# Recognition of a DUF2116 Zn-ribbon protein by a helical minibinder

A phenylalanine on a helix of the target lay amid five side chains of the starting binder, next to a stretch of β-strands rich in aromatic rings. The target was a DUF2116 family Zn-ribbon domain-containing protein from Bacteroidota, and its partner was an 88-residue minibinder. All structures and binding outcomes described here were computed, not measured.

Target sequence: METDALQPKRYCLYVGCGKALDPKMRKDAKFCNEQCKAAHHNPRRADTHPDIKKINKILLKNFLILGKALGNKEYVKKKREQIIKQGFNLDYYTHTHKDFIFCYRYGYHFKDEGYISIFIGFDSAVYKSMDS

Starting binder: NEDEREILRFVRLIQRAIAAGDRRAVRQLMRRYYFYVIAIDEEIIFAFFALIRAYPASTPDDQEPLRRAARRFARVARRVFRERRRRQ

A model of the two together, with the target as the first chain:
């Protein structure tokens, strides 16, 4: 009991967990459970990184909102509040170019007050035209 | 004013590239001017995307779809900028 107070806490080695291990576990324990151990040894799973998973869900929602607004067109202009009401998150995107913001292949900008212009990126526009 | 100068420069450059059969130059010009175009006017934007669609519809042996789309883009751009000057 007193010797546990003098030793550093041990932590689960799985980066997606990282919780302190139960002090009652064997001294050579490295993981909370078999699920954490399996996840640690399979780095291809996206659910092994909960912070990445959370951000990806936000980006996916934004992507789907932009895609629905654009439909089969290459460019649309919508009222900004219409997009915000759908749950579009202005704080998350993949990249920018000057005043243009991108969520993967969809670009948007706010140059016109009260509106959002949504368009398909150049490389995707060329690829889409080839499929037609 | 600056927008008009840059778009008319694009028109000259892309028509020269089309006449030369230089498809790589055509694609590079469309990419270079893409962000200028999408910030200007809806009619110019629609004409530009029609030009993009004409690119894969053209071949080295038949560049008429691309030539027609570039001429239409030029007409639309000149009309839009003419109307902007009239309002000022």
């Amino acid at each position: 009991m007193e010797t546990d107070a003098l030793q550093p806490k041990r932590y689960c080695l799985y980066v997606g967990c990282g919780k302190a291990l139960d002090p009652k576990m064997r001294k050579d324990a490295k993981f909370c459970n078999e699920q954490c151990k399996a996840a640690h040894h399979n780095p291809r799973r996206a659910d092994t990184h909960p912070d990445i998973k959370k951000i990806n869900k936000i980006l996916l929602k934004n992507f789907l909102i932009l895609g629905k607004a654009l439909g089969n067109k290459e460019y649309v202009k919508k009222k900004r509040e219409q997009i915000i009401k759908q749950g579009f998150n202005l704080d998350y995107y993949t990249h920018t170019h000057k005043d243009f913001i991108f969520c993967y292949r969809y670009g948007y900008h706010f140059k016109d007050e009260g509106y959002i212009s949504i368009f398909i990126g150049f490389d995707s526009a060329v690829y889409k035209s080839m499929d037609s | 004013n600056e927008d008009e100068r840059e778009i008319l420069r694009f028109v000259r450059l892309i028509q020269r590239a089309i006449a030369a059969g230089d498809r790589r130059a055509v694609r590079q010009l469309m990419r270079r001017y893409y962000f200028y175009v999408i910030a200007i006017d809806e009619e110019i934007i629609f004409a530009f995307f029609a030009l993009i669609r004409a690119y894969p519809a053209s071949t080295p042996d038949d560049q008429e779809p691309l030539r027609r789309a570039a001429r239409r883009f030029a007409r639309v751009a000149r009309r839009v900028f003419r109307e902007r000057r009239r309002r000022q």

The binder met the target with its second and third helices. Each mutant was compared with the reference, meaning the best design up to that point, initially the starting binder.

## I52F

With I52F introduced, the predicted affinity for the target fell sharply. On binder helix 3, I52 had nestled against the target's F122, A125 and V126, whereas the mutant could not be placed reliably. The ring was probably too bulky for that space.

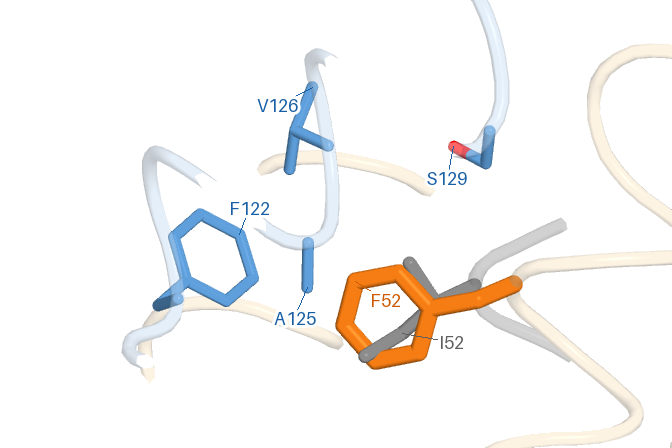
I52F, with the old side chain in gray, the new one in orange, and target residues F122, A125, V126 and S129 in blue. These views use one predicted model apiece and draw its polar contacts as dashes; the text goes by what most predictions agree on, which may be fewer bonds.

## P56A

When P56A was made, modelled recognition of the target improved, and the mutant became the reference. Alanine touched the same target residues as proline, S129 and M130. The benefit may therefore have come from the backbone, since alanine supplies the amide hydrogen that proline lacks and generally suits a helix better.

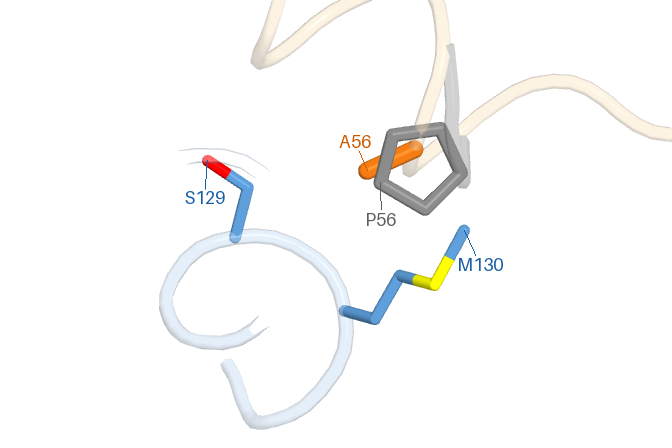
P56A beside target residues S129 and M130.

## F49H

Grafting F49H onto the reference greatly loosened its predicted grip. F49, on helix 3, had spanned the target's E74, I120 and A125; with histidine, no dependable binding arrangement emerged. A smaller, more polar ring was presumably a poor match for this largely nonpolar patch.

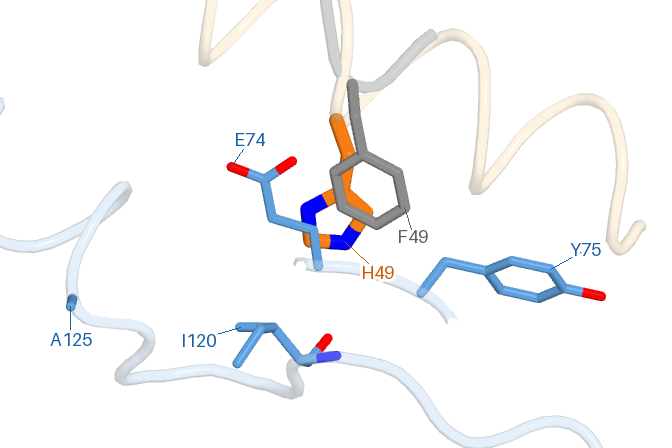
F49H with target residues E74, Y75, I120 and A125.

## F46E

In the model, F46E left the interface about as strong as before. The helix 3 phenylalanine had leaned on the target's Y75, while glutamate found no lasting partner. Elsewhere, binder A39 gained contact with target F100. The ring appeared dispensable, but the edit was not retained.

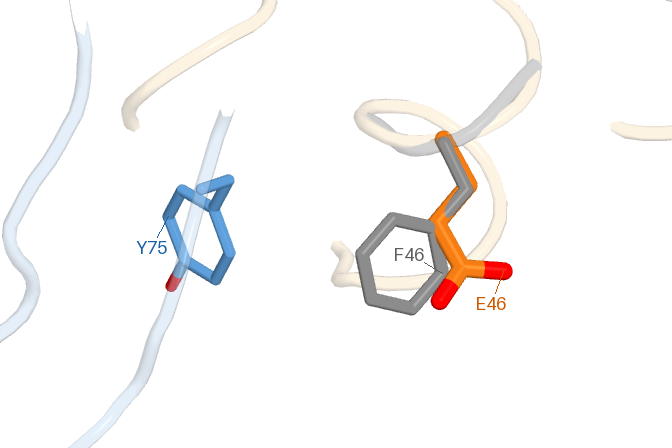
F46E near target residue Y75.

## A56M

A56M was predicted to be detrimental to binding relative to the reference. Methionine kept alanine's contact with target S129 but exchanged M130 for V126, and binder I52 lost its hold on target A125 and V126. The new side chain may have competed with its neighbour for the same nonpolar surface.

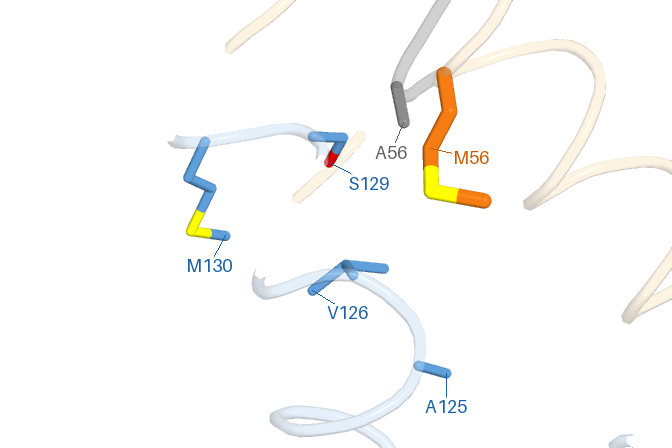
A56M with target residues A125, V126, S129 and M130.

## Y36R

With Y36R, the computed complex seemed about as tightly bound, and the reference stood. Neither residue at this helix 2 position engaged the target consistently, which probably explained why a new charge mattered so little.

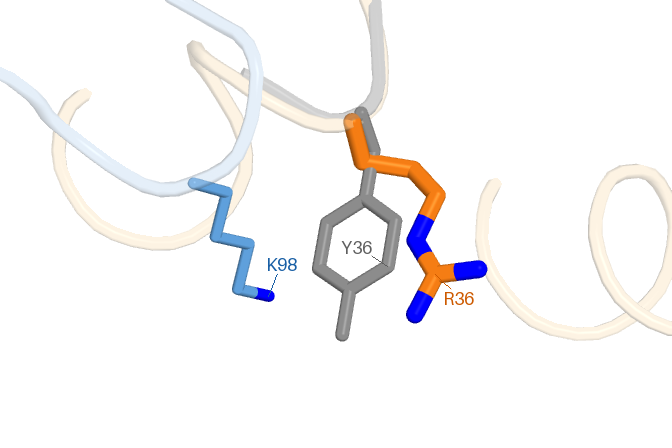
Y36R and target residue K98.

## Y34P

Once Y34P was introduced, predicted affinity dropped steeply. Y34 had rested on the target's F119, G121 and F122 and formed a hydrogen bond to the backbone of I120. The mutant had no well-defined placement. Proline removed the ring and its hydroxyl, and may also have distorted helix 2.

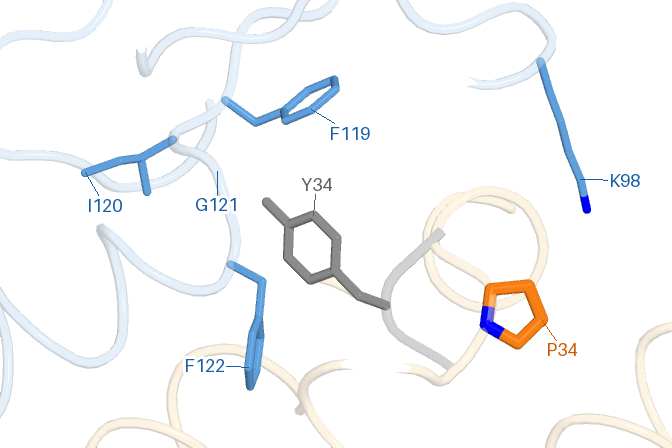
Y34P laid onto the earlier design's pose, with target residues K98, F119, I120, G121 and F122.

## M30F

Modelled recognition deteriorated severely when M30F was made. Both side chains reached target F122 from helix 2. Binder Y34 gained a hydrogen bond to that residue's backbone, while binder R27 lost a salt bridge that it made with target D123 in the reference. A rigid ring perhaps forced an adjustment that flexible methionine had not, although the contacts hardly explained so large a loss.

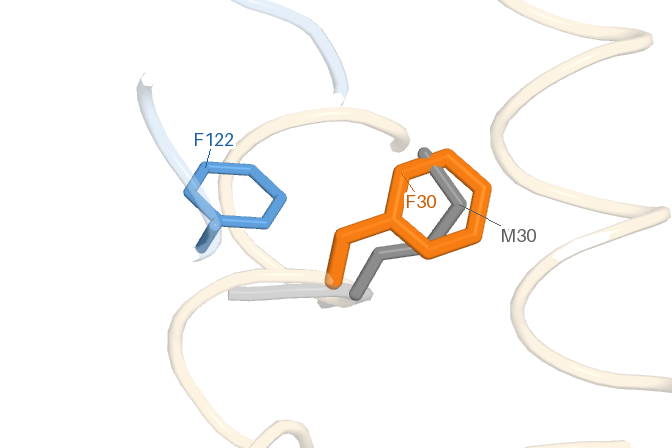
M30F beside target residue F122.

## R31I

Placing R31I on the reference left its predicted grip far looser. From helix 2, R31 had both lain against target F122 and formed a salt bridge with D123; isoleucine preserved only the first contact. Binder A39 gained target F100, and binder A56 lost target M130. The missing charge pair was a likely contributor.

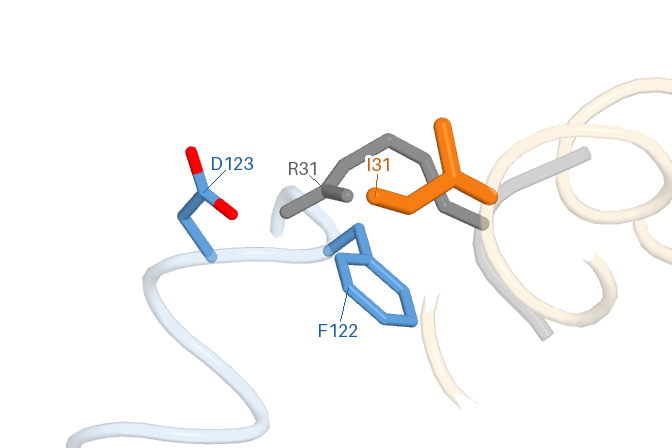
R31I with target residues F122 and D123.

## F46V

According to the model, F46V left the strength of the interface essentially intact, and it was not carried forward. Contact with target Y75 lapsed, as did the salt bridge between binder E42 and target K77. Together with F46E, this suggested that position 46 contributed little.

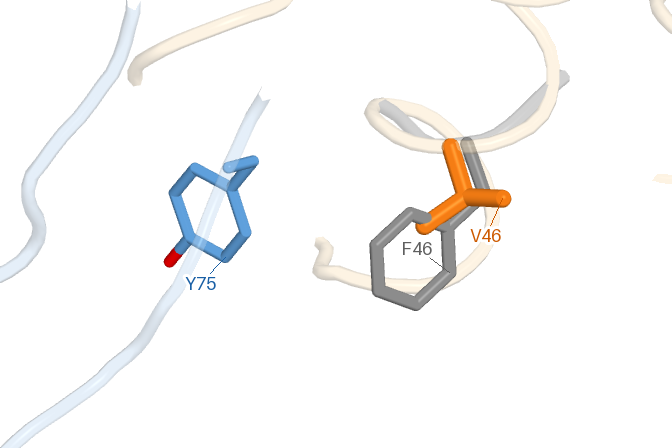
F46V near target residue Y75.

## R31Y

Relative to the reference, R31Y was expected to harm binding. Tyrosine stayed against target F122, and binder A39 picked up target F100, but the salt bridge to D123 disappeared. The penalty was milder than with isoleucine, possibly because a ring covered F122 better than a short, branched side chain.

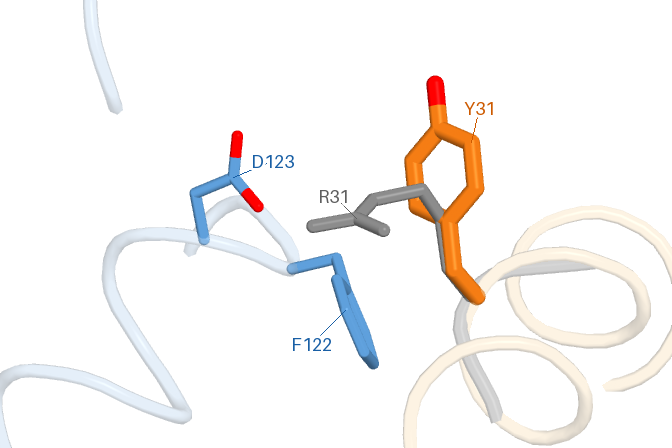
R31Y with target residues F122 and D123.

## Y34F

With Y34F, the modelled complex seemed more tightly bound, and the edit joined P56A in the reference. Phenylalanine preserved the packing against target F119, G121 and F122 while giving up the hydrogen bond to I120. A hydroxyl must shed water to enter an interface, and this bond may not have repaid that cost.

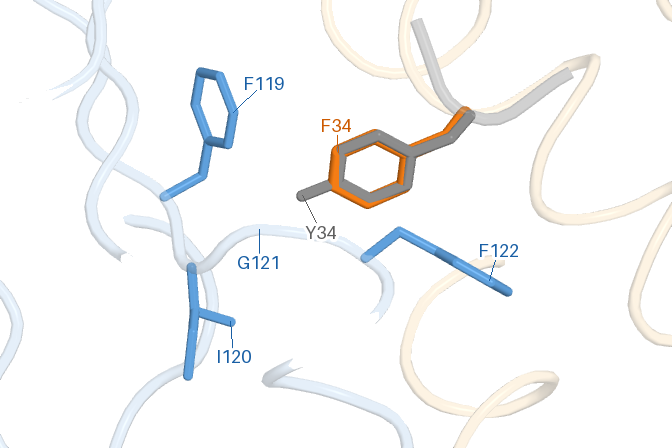
Y34F with target residues F119, I120, G121 and F122.

## A56R

With A56R introduced, predicted affinity held roughly steady, so alanine stayed. Instead of touching target S129 and M130, arginine lay along V126 and K128 and hydrogen-bonded to the backbone of A125. Binder Y55 also reached V126, while binder R27 lost its salt bridge to target D123. Gains and losses apparently balanced, and unlike methionine, arginine spared the contacts of binder I52.

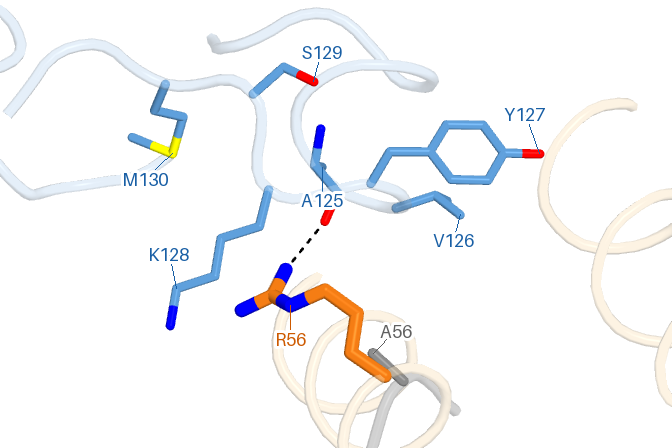
A56R alongside target residues A125 through M130.

## F34T

Grafting F34T onto the reference slackened its computed grip drastically. Where the ring had covered target F119, G121 and F122, threonine only grazed F122, and binder R27 lost contact with target V126. Alongside the proline and phenylalanine mutants, this pointed to a need for a broad aromatic face.

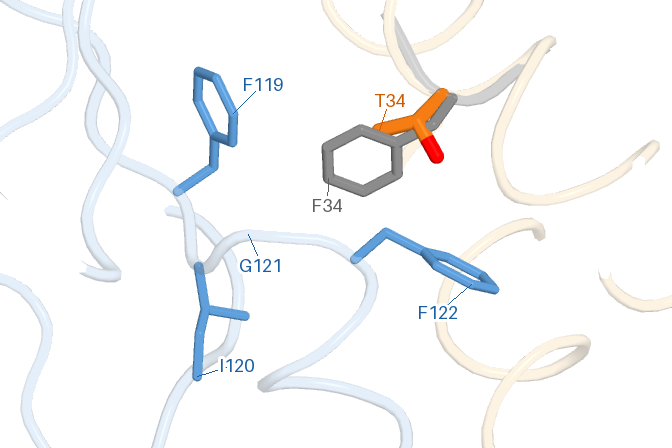
F34T with target residues F119, I120, G121 and F122.

## R53F

The model indicated that R53F weakened the interface. On helix 3, a salt bridge to target E74 gave way to packing against E74, A125 and S129. Binder R27 and A56 also parted from target V126 and M130, respectively. The added packing seemed a poor exchange for a complementary charge.

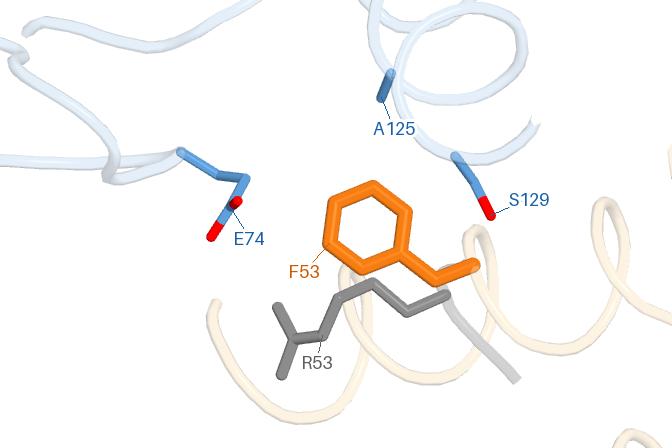
R53F with target residues E74, A125 and S129.

## I40D

I40D was predicted to benefit binding and was added to the reference. Neither side chain at this loop position made persistent contact with the target, although the adjacent A39 gained target F100. Aspartate may have suited the turn between the helices better. The contacts alone did not settle the cause, since the same A39 contact had appeared in neutral and poorer mutants.

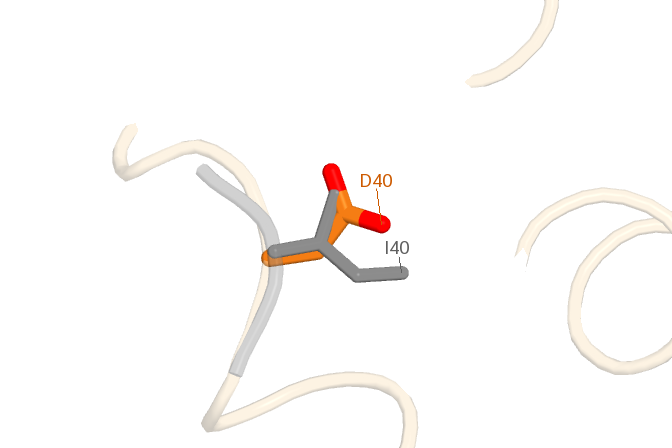
I40D, with no target residue near enough to be drawn.

## R31W

With R31W, the predicted complex seemed more loosely bound. Tryptophan retained contact with target F122 but could not replace the salt bridge to D123. Binder A39 reached target K111, and binder F34 lost target G121. As with isoleucine and tyrosine, nonpolar surface apparently failed to make up for the charge.

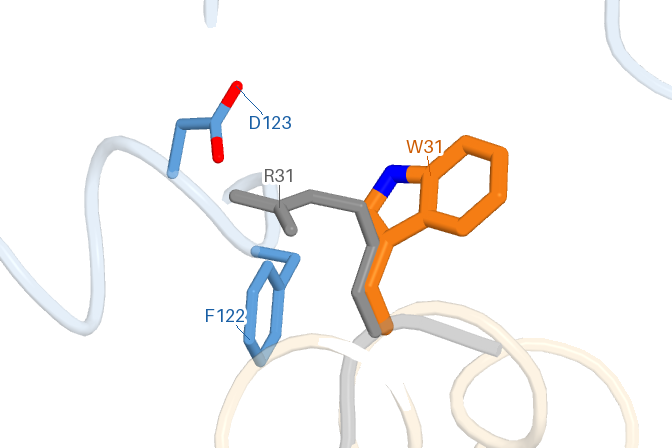
R31W with target residues F122 and D123.

## E42I

On introduction of E42I, computed affinity fell. Both helix 3 side chains touched target Y75, and the earlier salt bridge to K77 was already absent from the reference. Binder A39 gained target K111, but binder R27 lost target D123 and V126, and binder F34 lost target G121. These distant changes hinted at a shift in how the binder sat, with no clear local cause.

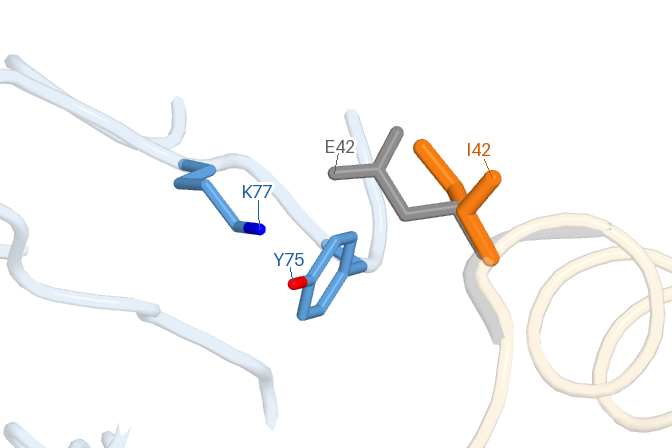
E42I with target residues Y75 and K77.

## P56A, Y34F and I40D together

The best design carried P56A, Y34F and I40D. It was predicted to bind far better than the starting binder, and its interface was modelled with confidence.

Final binder: NEDEREILRFVRLIQRAIAAGDRRAVRQLMRRYFFYVIADDEEIIFAFFALIRAYAASTPDDQEPLRRAARRFARVARRVFRERRRRQ

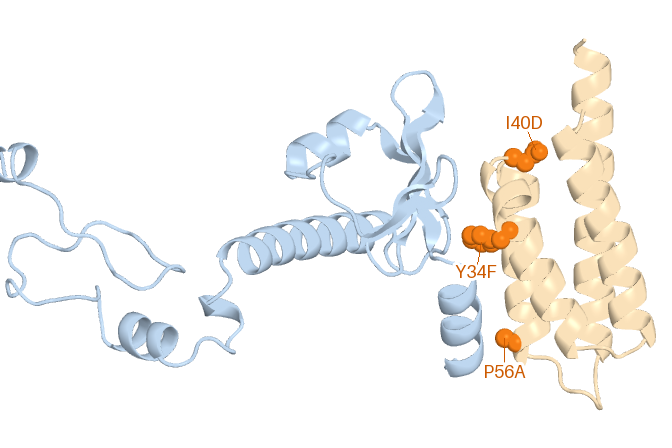
The whole final complex, with the target in pale blue, the binder in pale orange, and the side chains changed by P56A, Y34F and I40D as orange spheres.

## What the target asked of a binder

The predictions favored a closely fitted nonpolar core around target F119 to V126. On the binder, this meant phenylalanine at 34 and 49, methionine at 30 and isoleucine at 52. Binder F35 and I38 covered the aromatic strand surface around target F100, though neither was varied. Beside the core, arginines at 31 and 53 were preferred, opposite target D123 and E74.

At the binder's margins, the models favored alanine at 56, with arginine comparable, aspartate at loop position 40, and glutamate over isoleucine at 42. Positions 36 and 46 tolerated the replacements tried. The predictions argued against phenylalanine at 30 or 52, histidine at 49, loss of the ring at 34, proline or methionine at 56, and trading the charge at 31 or 53 for hydrophobic bulk.